The target is an ArsR/SmtB family transcription factor from Actinomycetes.

Target sequence: MTEHMEEGTPVADDSLSVVLGALADPTRRAILERLAECDATVGELAEPFPMTIQAVSRHLRVLERAGLIERGREAQWRTSSLDPRPLREVQEWVADFARFWEPVAED

Starting minibinder sequence: SIKRELKSIAEEFNILSDELIKGIKEKKKDKEIIRKSKKLLKRFIKMQKILKEKGIPGDLHLQIDLLAILIKLVENQ

Here is the predicted structure of the unmutated complex.
Amino acid sequence: MTEHMEEGTPVADDSLSVVLGALADPTRRAILERLAECDATVGELAEPFPMTIQAVSRHLRVLERAGLIERGREAQWRTSSLDPRPLREVQEWVADFARFWEPVAED
Amino acid sequence: SIKRELKSIAEEFNILSDELIKGIKEKKKDKEIIRKSKKLLKRFIKMQKILKEKGIPGDLHLQIDLLAILIKLVENQ
Repeated sequence: MTEHMEEGTPVADDSLSVVLGALADPTRRAILERLAECDATVGELAEPFPMTIQAVSRHLRVLERAGLIERGREAQWRTSSLDPRPLREVQEWVADFARFWEPVAED
Repeated sequence: SIKRELKSIAEEFNILSDELIKGIKEKKKDKEIIRKSKKLLKRFIKMQKILKEKGIPGDLHLQIDLLAILIKLVENQ
């Protein structure tokens, strides 16, 4: 019935949560690494993975929602390109954690 | 000292991660920034081991993971 009640963490839709969720998947990180090389169509991205074009397209939607890629307007030959702007938000969040270590460290 | 090293790598993390992100945006592959970032990554990994061995609270895995991702994105350009 409601075993799901034990999953109490709400799904956050803020931009940081969306970006972190997109990066949590190793396949999506591999896609970003390939796009850092050069822009690519969904067919070109699917070649190195044991995945259908439909599965790659779902990953691309997650990356696009996170702002990590931009997609061209050509329906048939649509390319994806890496957009690093959301990585700034992750960098800022991660960098702030340094303040939690300073009180506990001693010579 | 551990405190001095933690402060140093945290400061260098801010500088180099910013440079790596700029390099991704500008599609620039700066070999010196990559070299420095890989050196910093090794320092973070070493410090994580020290913290664990000495029982000092702290977790550097987020910094390690992000830095590794950024380096790989710049290298692939």

All structures and outcomes described here come from a structure prediction model rather than from measurement, and real binding may differ.

## Variant 1: Leu62Asp

Leu62, on the binder's third helix, rests against the target's Trp93, Val94 and Phe97. With aspartate there, the design is far less likely to bind, by the model, and the starting sequence remains the working design. No reliable complex is predicted, probably because a short, charged side chain is costly to bury in this hydrophobic patch.

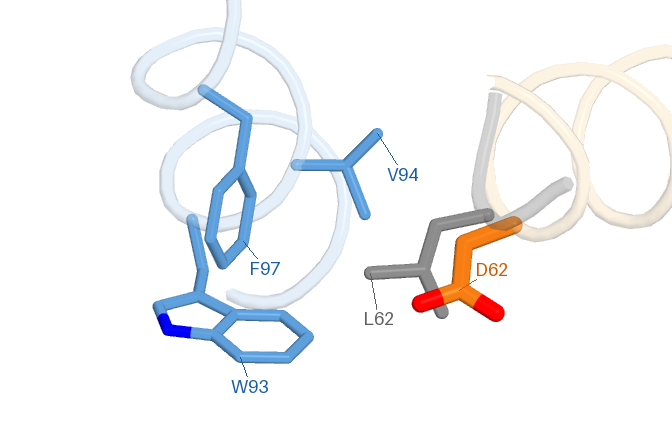
Leu62Asp overlaid on the earlier design's pose, with the old side chain in gray, the new one in orange and the target's Trp93, Val94 and Phe97 in blue. Here and below, any dashes link polar atoms that lie close in one sampled model; only those that persist from model to model count as bonds in the text.

## Variant 2: Asn14Asp

In the binder's first helix, aspartate replaces Asn14, which has a backbone hydrogen bond with the target's Gln91. The model finds binding much less likely, and the edit is dropped. The binder can no longer be placed with confidence. Since the two side chains are nearly the same shape, the added negative charge is the likely cause.

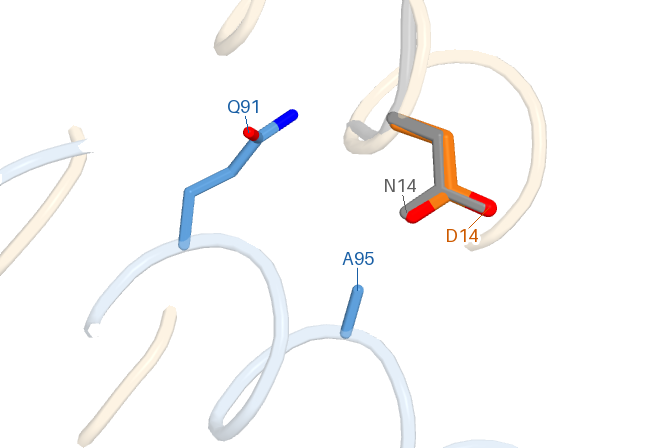
Asn14Asp overlaid on the earlier design's pose, beside the target's Gln91 and Ala95.

## Variant 3: Ser1Lys

Ser1, at the binder's N-terminus, has no consistent partner on the target. Changing it to lysine makes predicted binding less likely, so serine stays. The lysine only grazes the target's Asp107, and so slight a contact does not explain the decline.

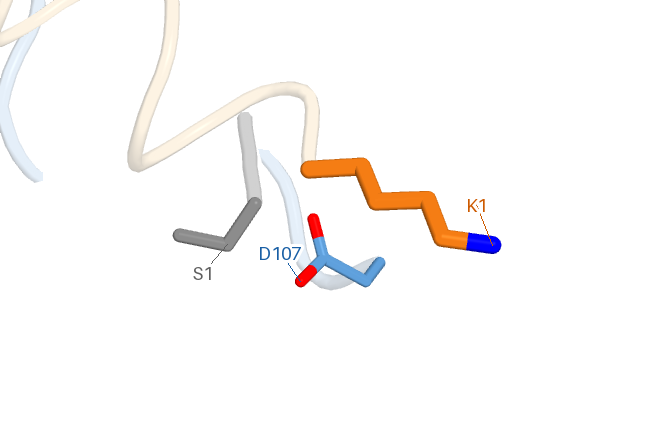
Ser1Lys with the target's Asp107.

## Variant 4: Asn14Leu

This edit puts leucine in place of the binder's Asn14, the hydrogen-bond partner of the target's Gln91. By the model, the variant is about as likely to bind as the working design, which keeps asparagine. Leucine lies against the target's Ala95, and the binder's Leu73 gains contact with the target's Leu82. Packing seems able to replace the hydrogen bond, which supports charge as the trouble with aspartate.

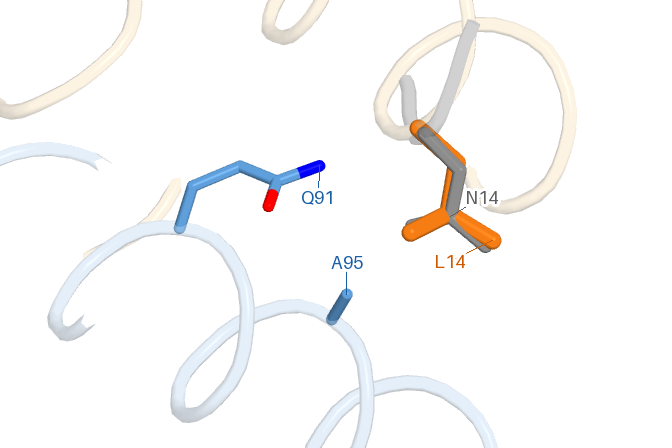
Asn14Leu with the target's Gln91 and Ala95.

## Variant 5: Arg4Tyr

Tyrosine replaces Arg4, a residue in the binder's first helix with no lasting target contact. The modelled chance of binding hardly moves, and the edit is not kept. Tyrosine finds no steady partner either, suggesting that this position contributes little to the interface.

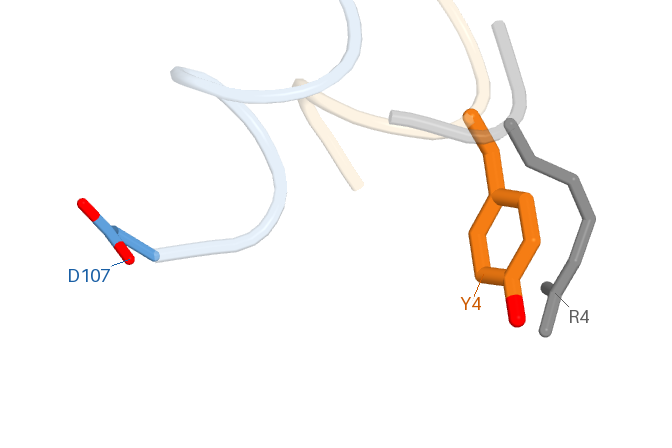
Arg4Tyr with the target's Asp107.

## Variant 6: Leu70Arg

Leu70, on the binder's third helix, meets the target's Leu87. An arginine here leaves the design far less likely to bind in the prediction, so leucine stays. No convincing bound arrangement emerges, plausibly because a long, charged side chain is forced onto a nonpolar surface.

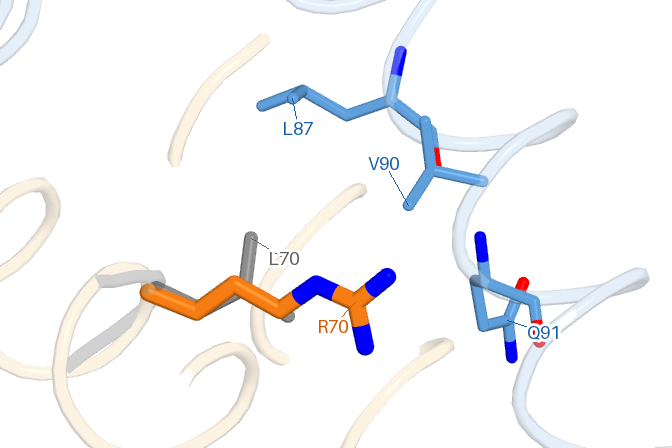
Leu70Arg overlaid on the earlier design's pose, with the target's Leu87, Val90 and Gln91.

## Variant 7: Ile24Met

Near the end of the binder's first helix, Ile24 touches the target's Leu82 and Pro84. The model rates the methionine variant much less likely to bind, and it is set aside. Its placement is too uncertain to read contacts from. Methionine is also hydrophobic, so its longer, more flexible shape may be the problem.

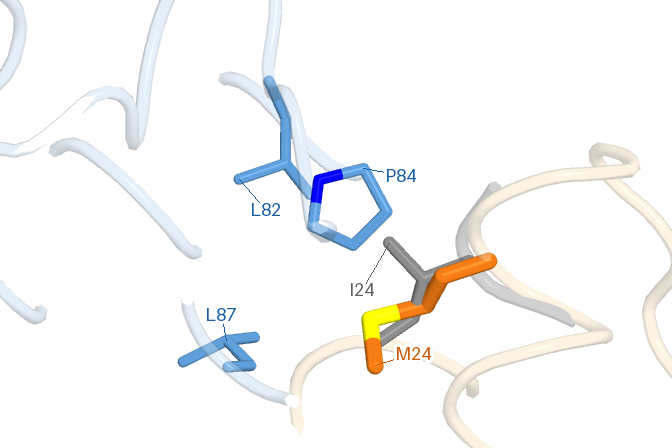
Ile24Met with the target's Leu82, Pro84 and Leu87.

## Variant 8: Lys3Met

Methionine replaces Lys3, which sits early in the binder's first helix against Ala105 in the target's tail. Binding becomes far less likely, by the model, and lysine is retained. There is no dependable pose to explain this. Exchanging a polar side chain for a greasy one beside the acidic tail may contribute.

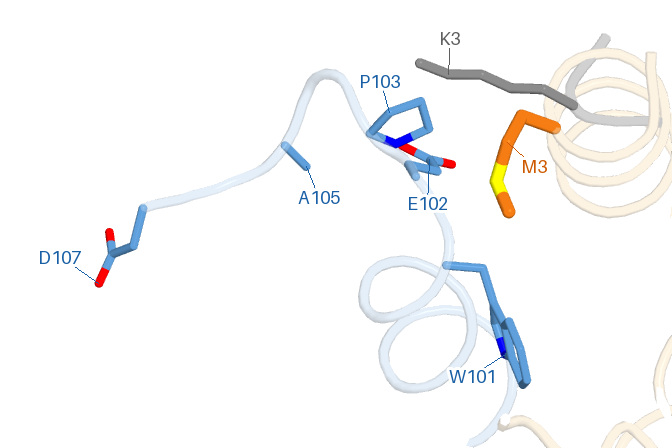
Lys3Met with the target's Trp101, Glu102, Pro103, Ala105 and Asp107.

## Variant 9: Gln63Val

Gln63, on the binder's third helix, lies against the target's Val94 and hydrogen-bonds to its backbone. With valine substituted, the design is predicted to be much less likely to bind, and the edit is discarded. The model settles on no clear complex. Valine is shorter, lacks a polar tip and is less suited to helices, and any of these could matter.

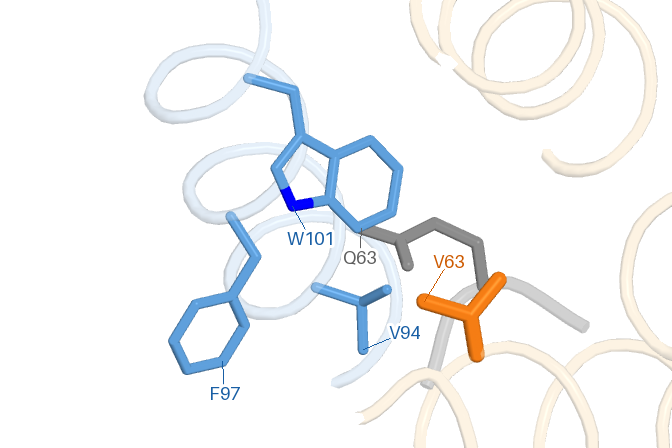
Gln63Val with the target's Val94, Phe97 and Trp101.

## Variant 10: Asp18Ser

Serine replaces Asp18, which forms a salt bridge from the binder's first helix to the target's Arg88. The computed likelihood of binding stays about level, and the working design keeps aspartate. Serine only brushes the target's Arg88 and Gln91. The salt bridge apparently adds little, as is common for charge pairs exposed to water.

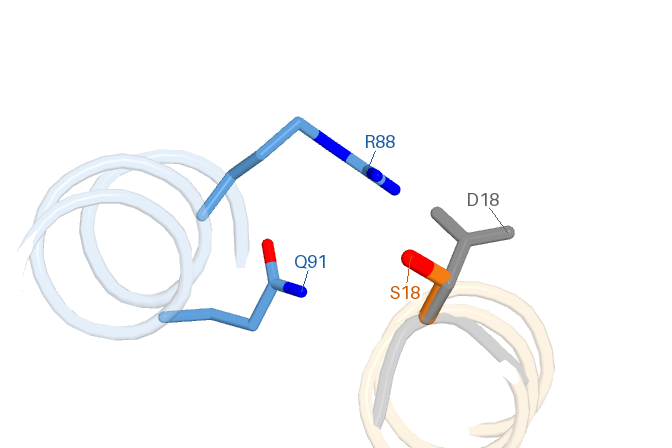
Asp18Ser with the target's Arg88 and Gln91.

## Variant 11: Ile24Leu

The binder's Ile24, in contact with the target's Leu82 and Pro84, now becomes leucine. This variant is far more likely to bind, by the model, and becomes the working design. Leu24 keeps only the contact with Pro84, so added contacts do not account for the gain. Taken with the methionine result, it suggests a site sensitive to shape, where leucine's branching and its preference for helices may both help.

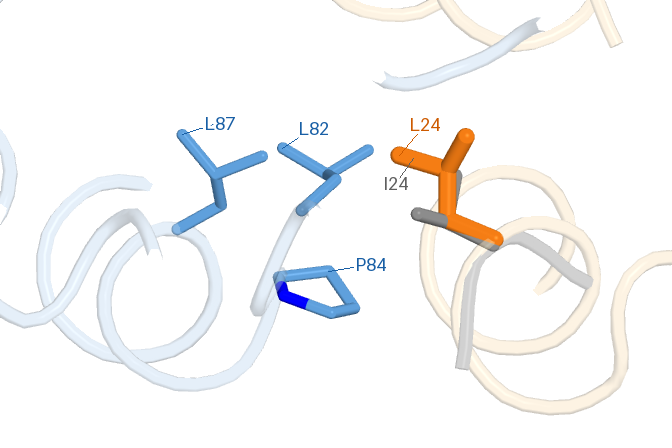
Ile24Leu with the target's Leu82, Pro84 and Leu87.

## Variant 12: Ile21Val

Valine shortens Ile21, which reaches from the binder's first helix to the target's Leu87, Arg88 and Gln91. The model sees binding as about equally likely, and isoleucine stays. Valine holds Arg88 and Gln91 but gives up Leu87. Elsewhere, the binder's Ala10 meets the target's Trp101, while the target's Val94 loses its packing with binder Leu62 and its hydrogen bond with binder Gln63. The interface seems able to absorb this rearrangement.

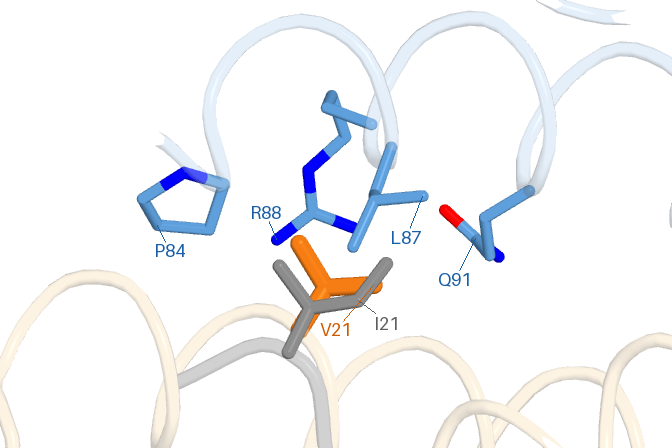
Ile21Val with the target's Pro84, Leu87, Arg88 and Gln91.

## Variant 13: Ile69Phe

Ile69, on the binder's third helix, touches the target's Met1 and Arg29 in the working design. Phenylalanine makes binding more likely in the model, and the edit is carried forward alongside Leu24. The ring contacts the target's Leu23, Arg29 and Leu32, probably filling a hydrophobic recess that isoleucine cannot reach. The gain comes even though the binder's Gln63 loses its hydrogen bond to the target's Val94.

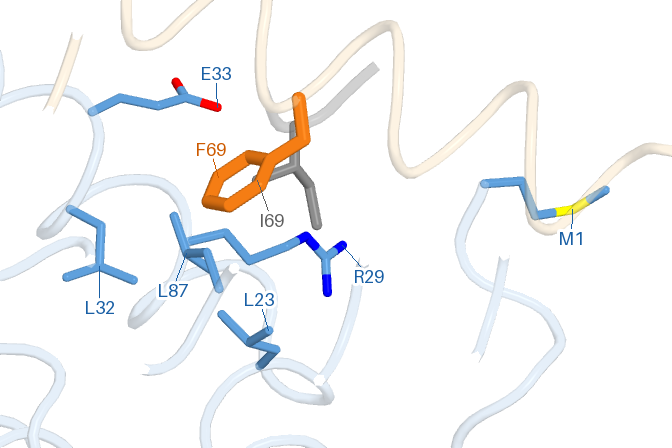
Ile69Phe with the target's Met1, Leu23, Arg29, Leu32, Glu33 and Leu87.

## Variant 14: Leu6Phe

Phenylalanine replaces Leu6, which leans from the binder's first helix onto the target's Trp101. The prediction shows no clear change in the chance of binding, so leucine is retained. The ring spans the target's Trp101, Glu102 and Pro103, and the binder's Ile2 and Ile56 also reach Pro103. Binder Gln63 regains its hydrogen bond, but binder Leu60 leaves Trp101. The larger residue may simply redistribute packing without improving it.

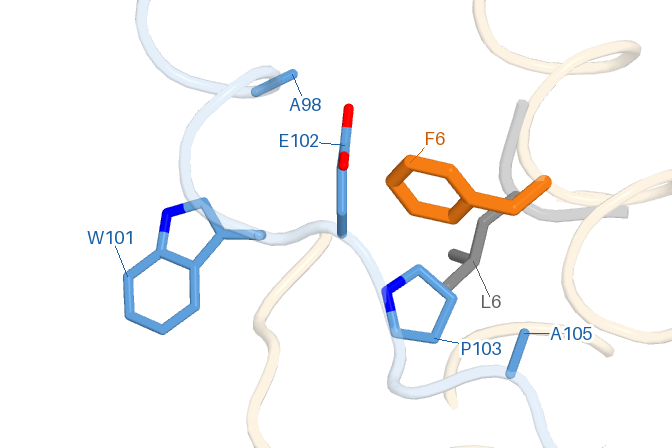
Leu6Phe with the target's Ala98, Trp101, Glu102, Pro103 and Ala105.

## Variant 15: Lys3Thr

The binder's Lys3, now lying along the target's Ala105 and Glu106, becomes threonine. By the model, this variant is roughly as likely to bind as the working design, and it is not adopted. Threonine makes only glancing contact with Ala105. A positive charge thus seems unnecessary here. Polarity may be what separates threonine from methionine, although they are tested in different working designs.

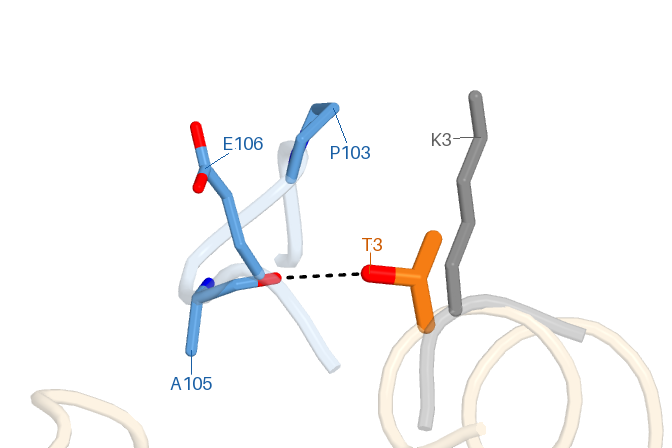
Lys3Thr with the target's Pro103, Ala105 and Glu106.

## Variant 16: Gly58Ile

Gly58, in the loop before the binder's third helix, makes no regular contact with the target. Isoleucine raises the predicted likelihood of binding and joins the working design. The new side chain settles against the target's Trp101 and Val104, likely covering nonpolar surface that glycine leaves open. Hydrogen bonds also form from binder Ser1 to target Asp107 and from binder Gln63 to the backbone of target Val94.

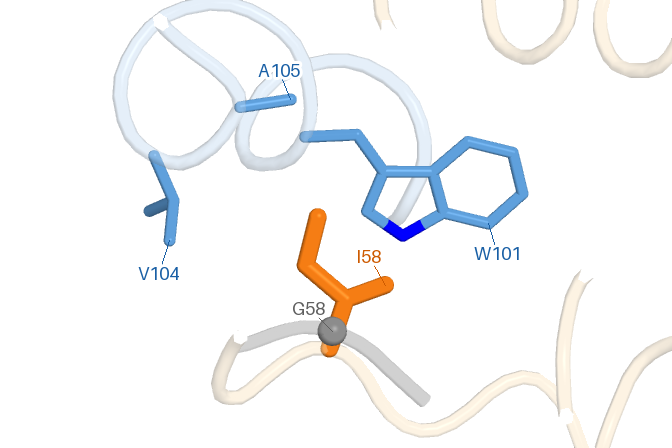
Gly58Ile with the target's Trp101, Val104 and Ala105.

## Variant 17: Asp18Gln

Glutamine takes the place of the binder's Asp18, the salt-bridge partner of the target's Arg88. Binding is about as likely as before, by the model, and aspartate remains. Glutamine just skims the target's Gln91, which gains a hydrogen bond from the binder's Asn14. As with serine, the salt bridge looks dispensable.

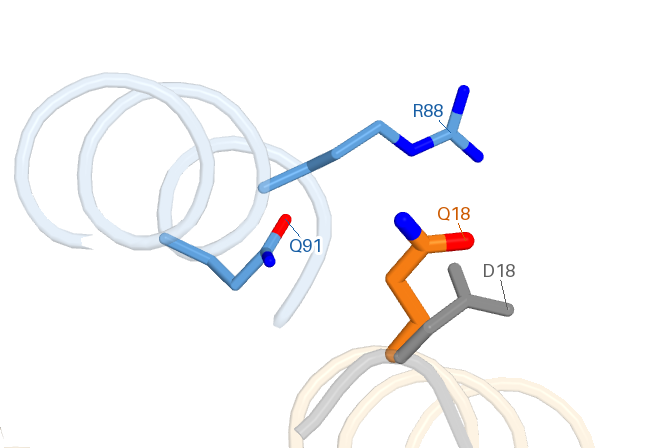
Asp18Gln with the target's Arg88 and Gln91.

## Variant 18: Leu62Met

The binder's Leu62, seated on the target's Trp93, Val94 and Phe97, becomes methionine. The model gives much the same chance of binding, and the working design is unchanged. Methionine contacts the same residues. Set beside the aspartate result, this suggests that the patch needs a hydrophobic partner but allows some freedom of shape.

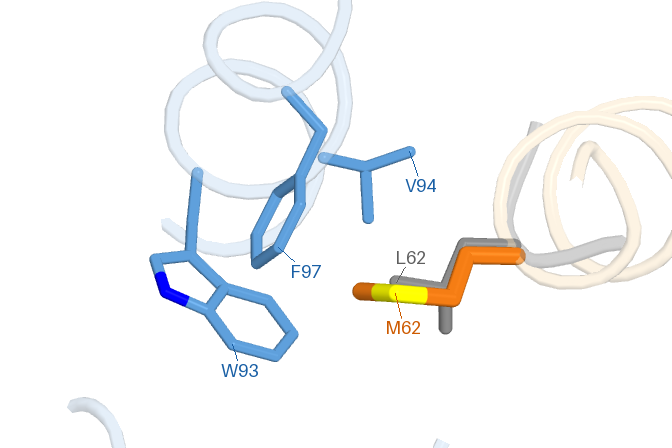
Leu62Met with the target's Trp93, Val94 and Phe97.

## The final design and what the target favors

The best design carries Ile24Leu, Ile69Phe and Gly58Ile. By the model, it is far more likely to bind than the starting design, and its interface is predicted with confidence.

Final sequence: SIKRELKSIAEEFNILSDELIKGLKEKKKDKEIIRKSKKLLKRFIKMQKILKEKGIPIDLHLQIDLLAFLIKLVENQ

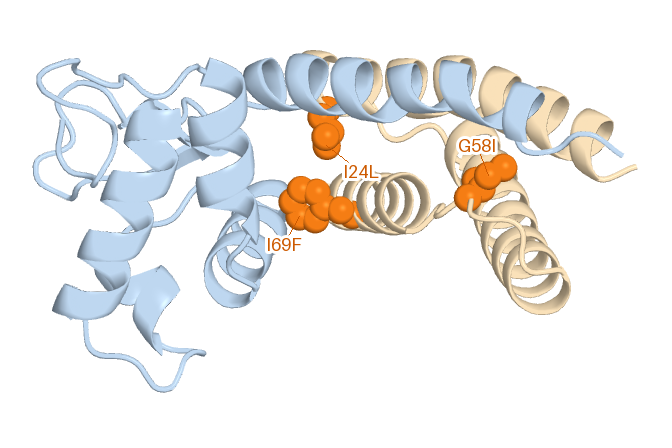
The whole final complex, with the target in pale blue, the binder in pale orange and the side chains that differ from the start as orange spheres.

The predictions favor a largely hydrophobic face built from the binder's first and third helices. Binder position 62 suits leucine or methionine against the target's Trp93, Val94 and Phe97, and position 70 suits leucine against the target's Leu87. Beside the target's Pro84, position 24 strongly prefers leucine to isoleucine or methionine. Predicted binding also benefits from phenylalanine at 69, reaching the target's Leu23 and Leu32, and from isoleucine at loop position 58, covering the target's Trp101 and Val104.

Among the binder's polar positions, the model favors keeping glutamine at 63 beside the target's Val94, even though its hydrogen bond comes and goes, and accepts lysine or threonine at 3. Positions 4, 6, 18 and 21 tolerate the substitutions tried, and 14 accepts leucine. The predictions argue against aspartate at 14, methionine at 3 or 24, valine at 63 and, less strongly, lysine at 1. They also argue for keeping charge out of the hydrophobic contacts at 62 and 70.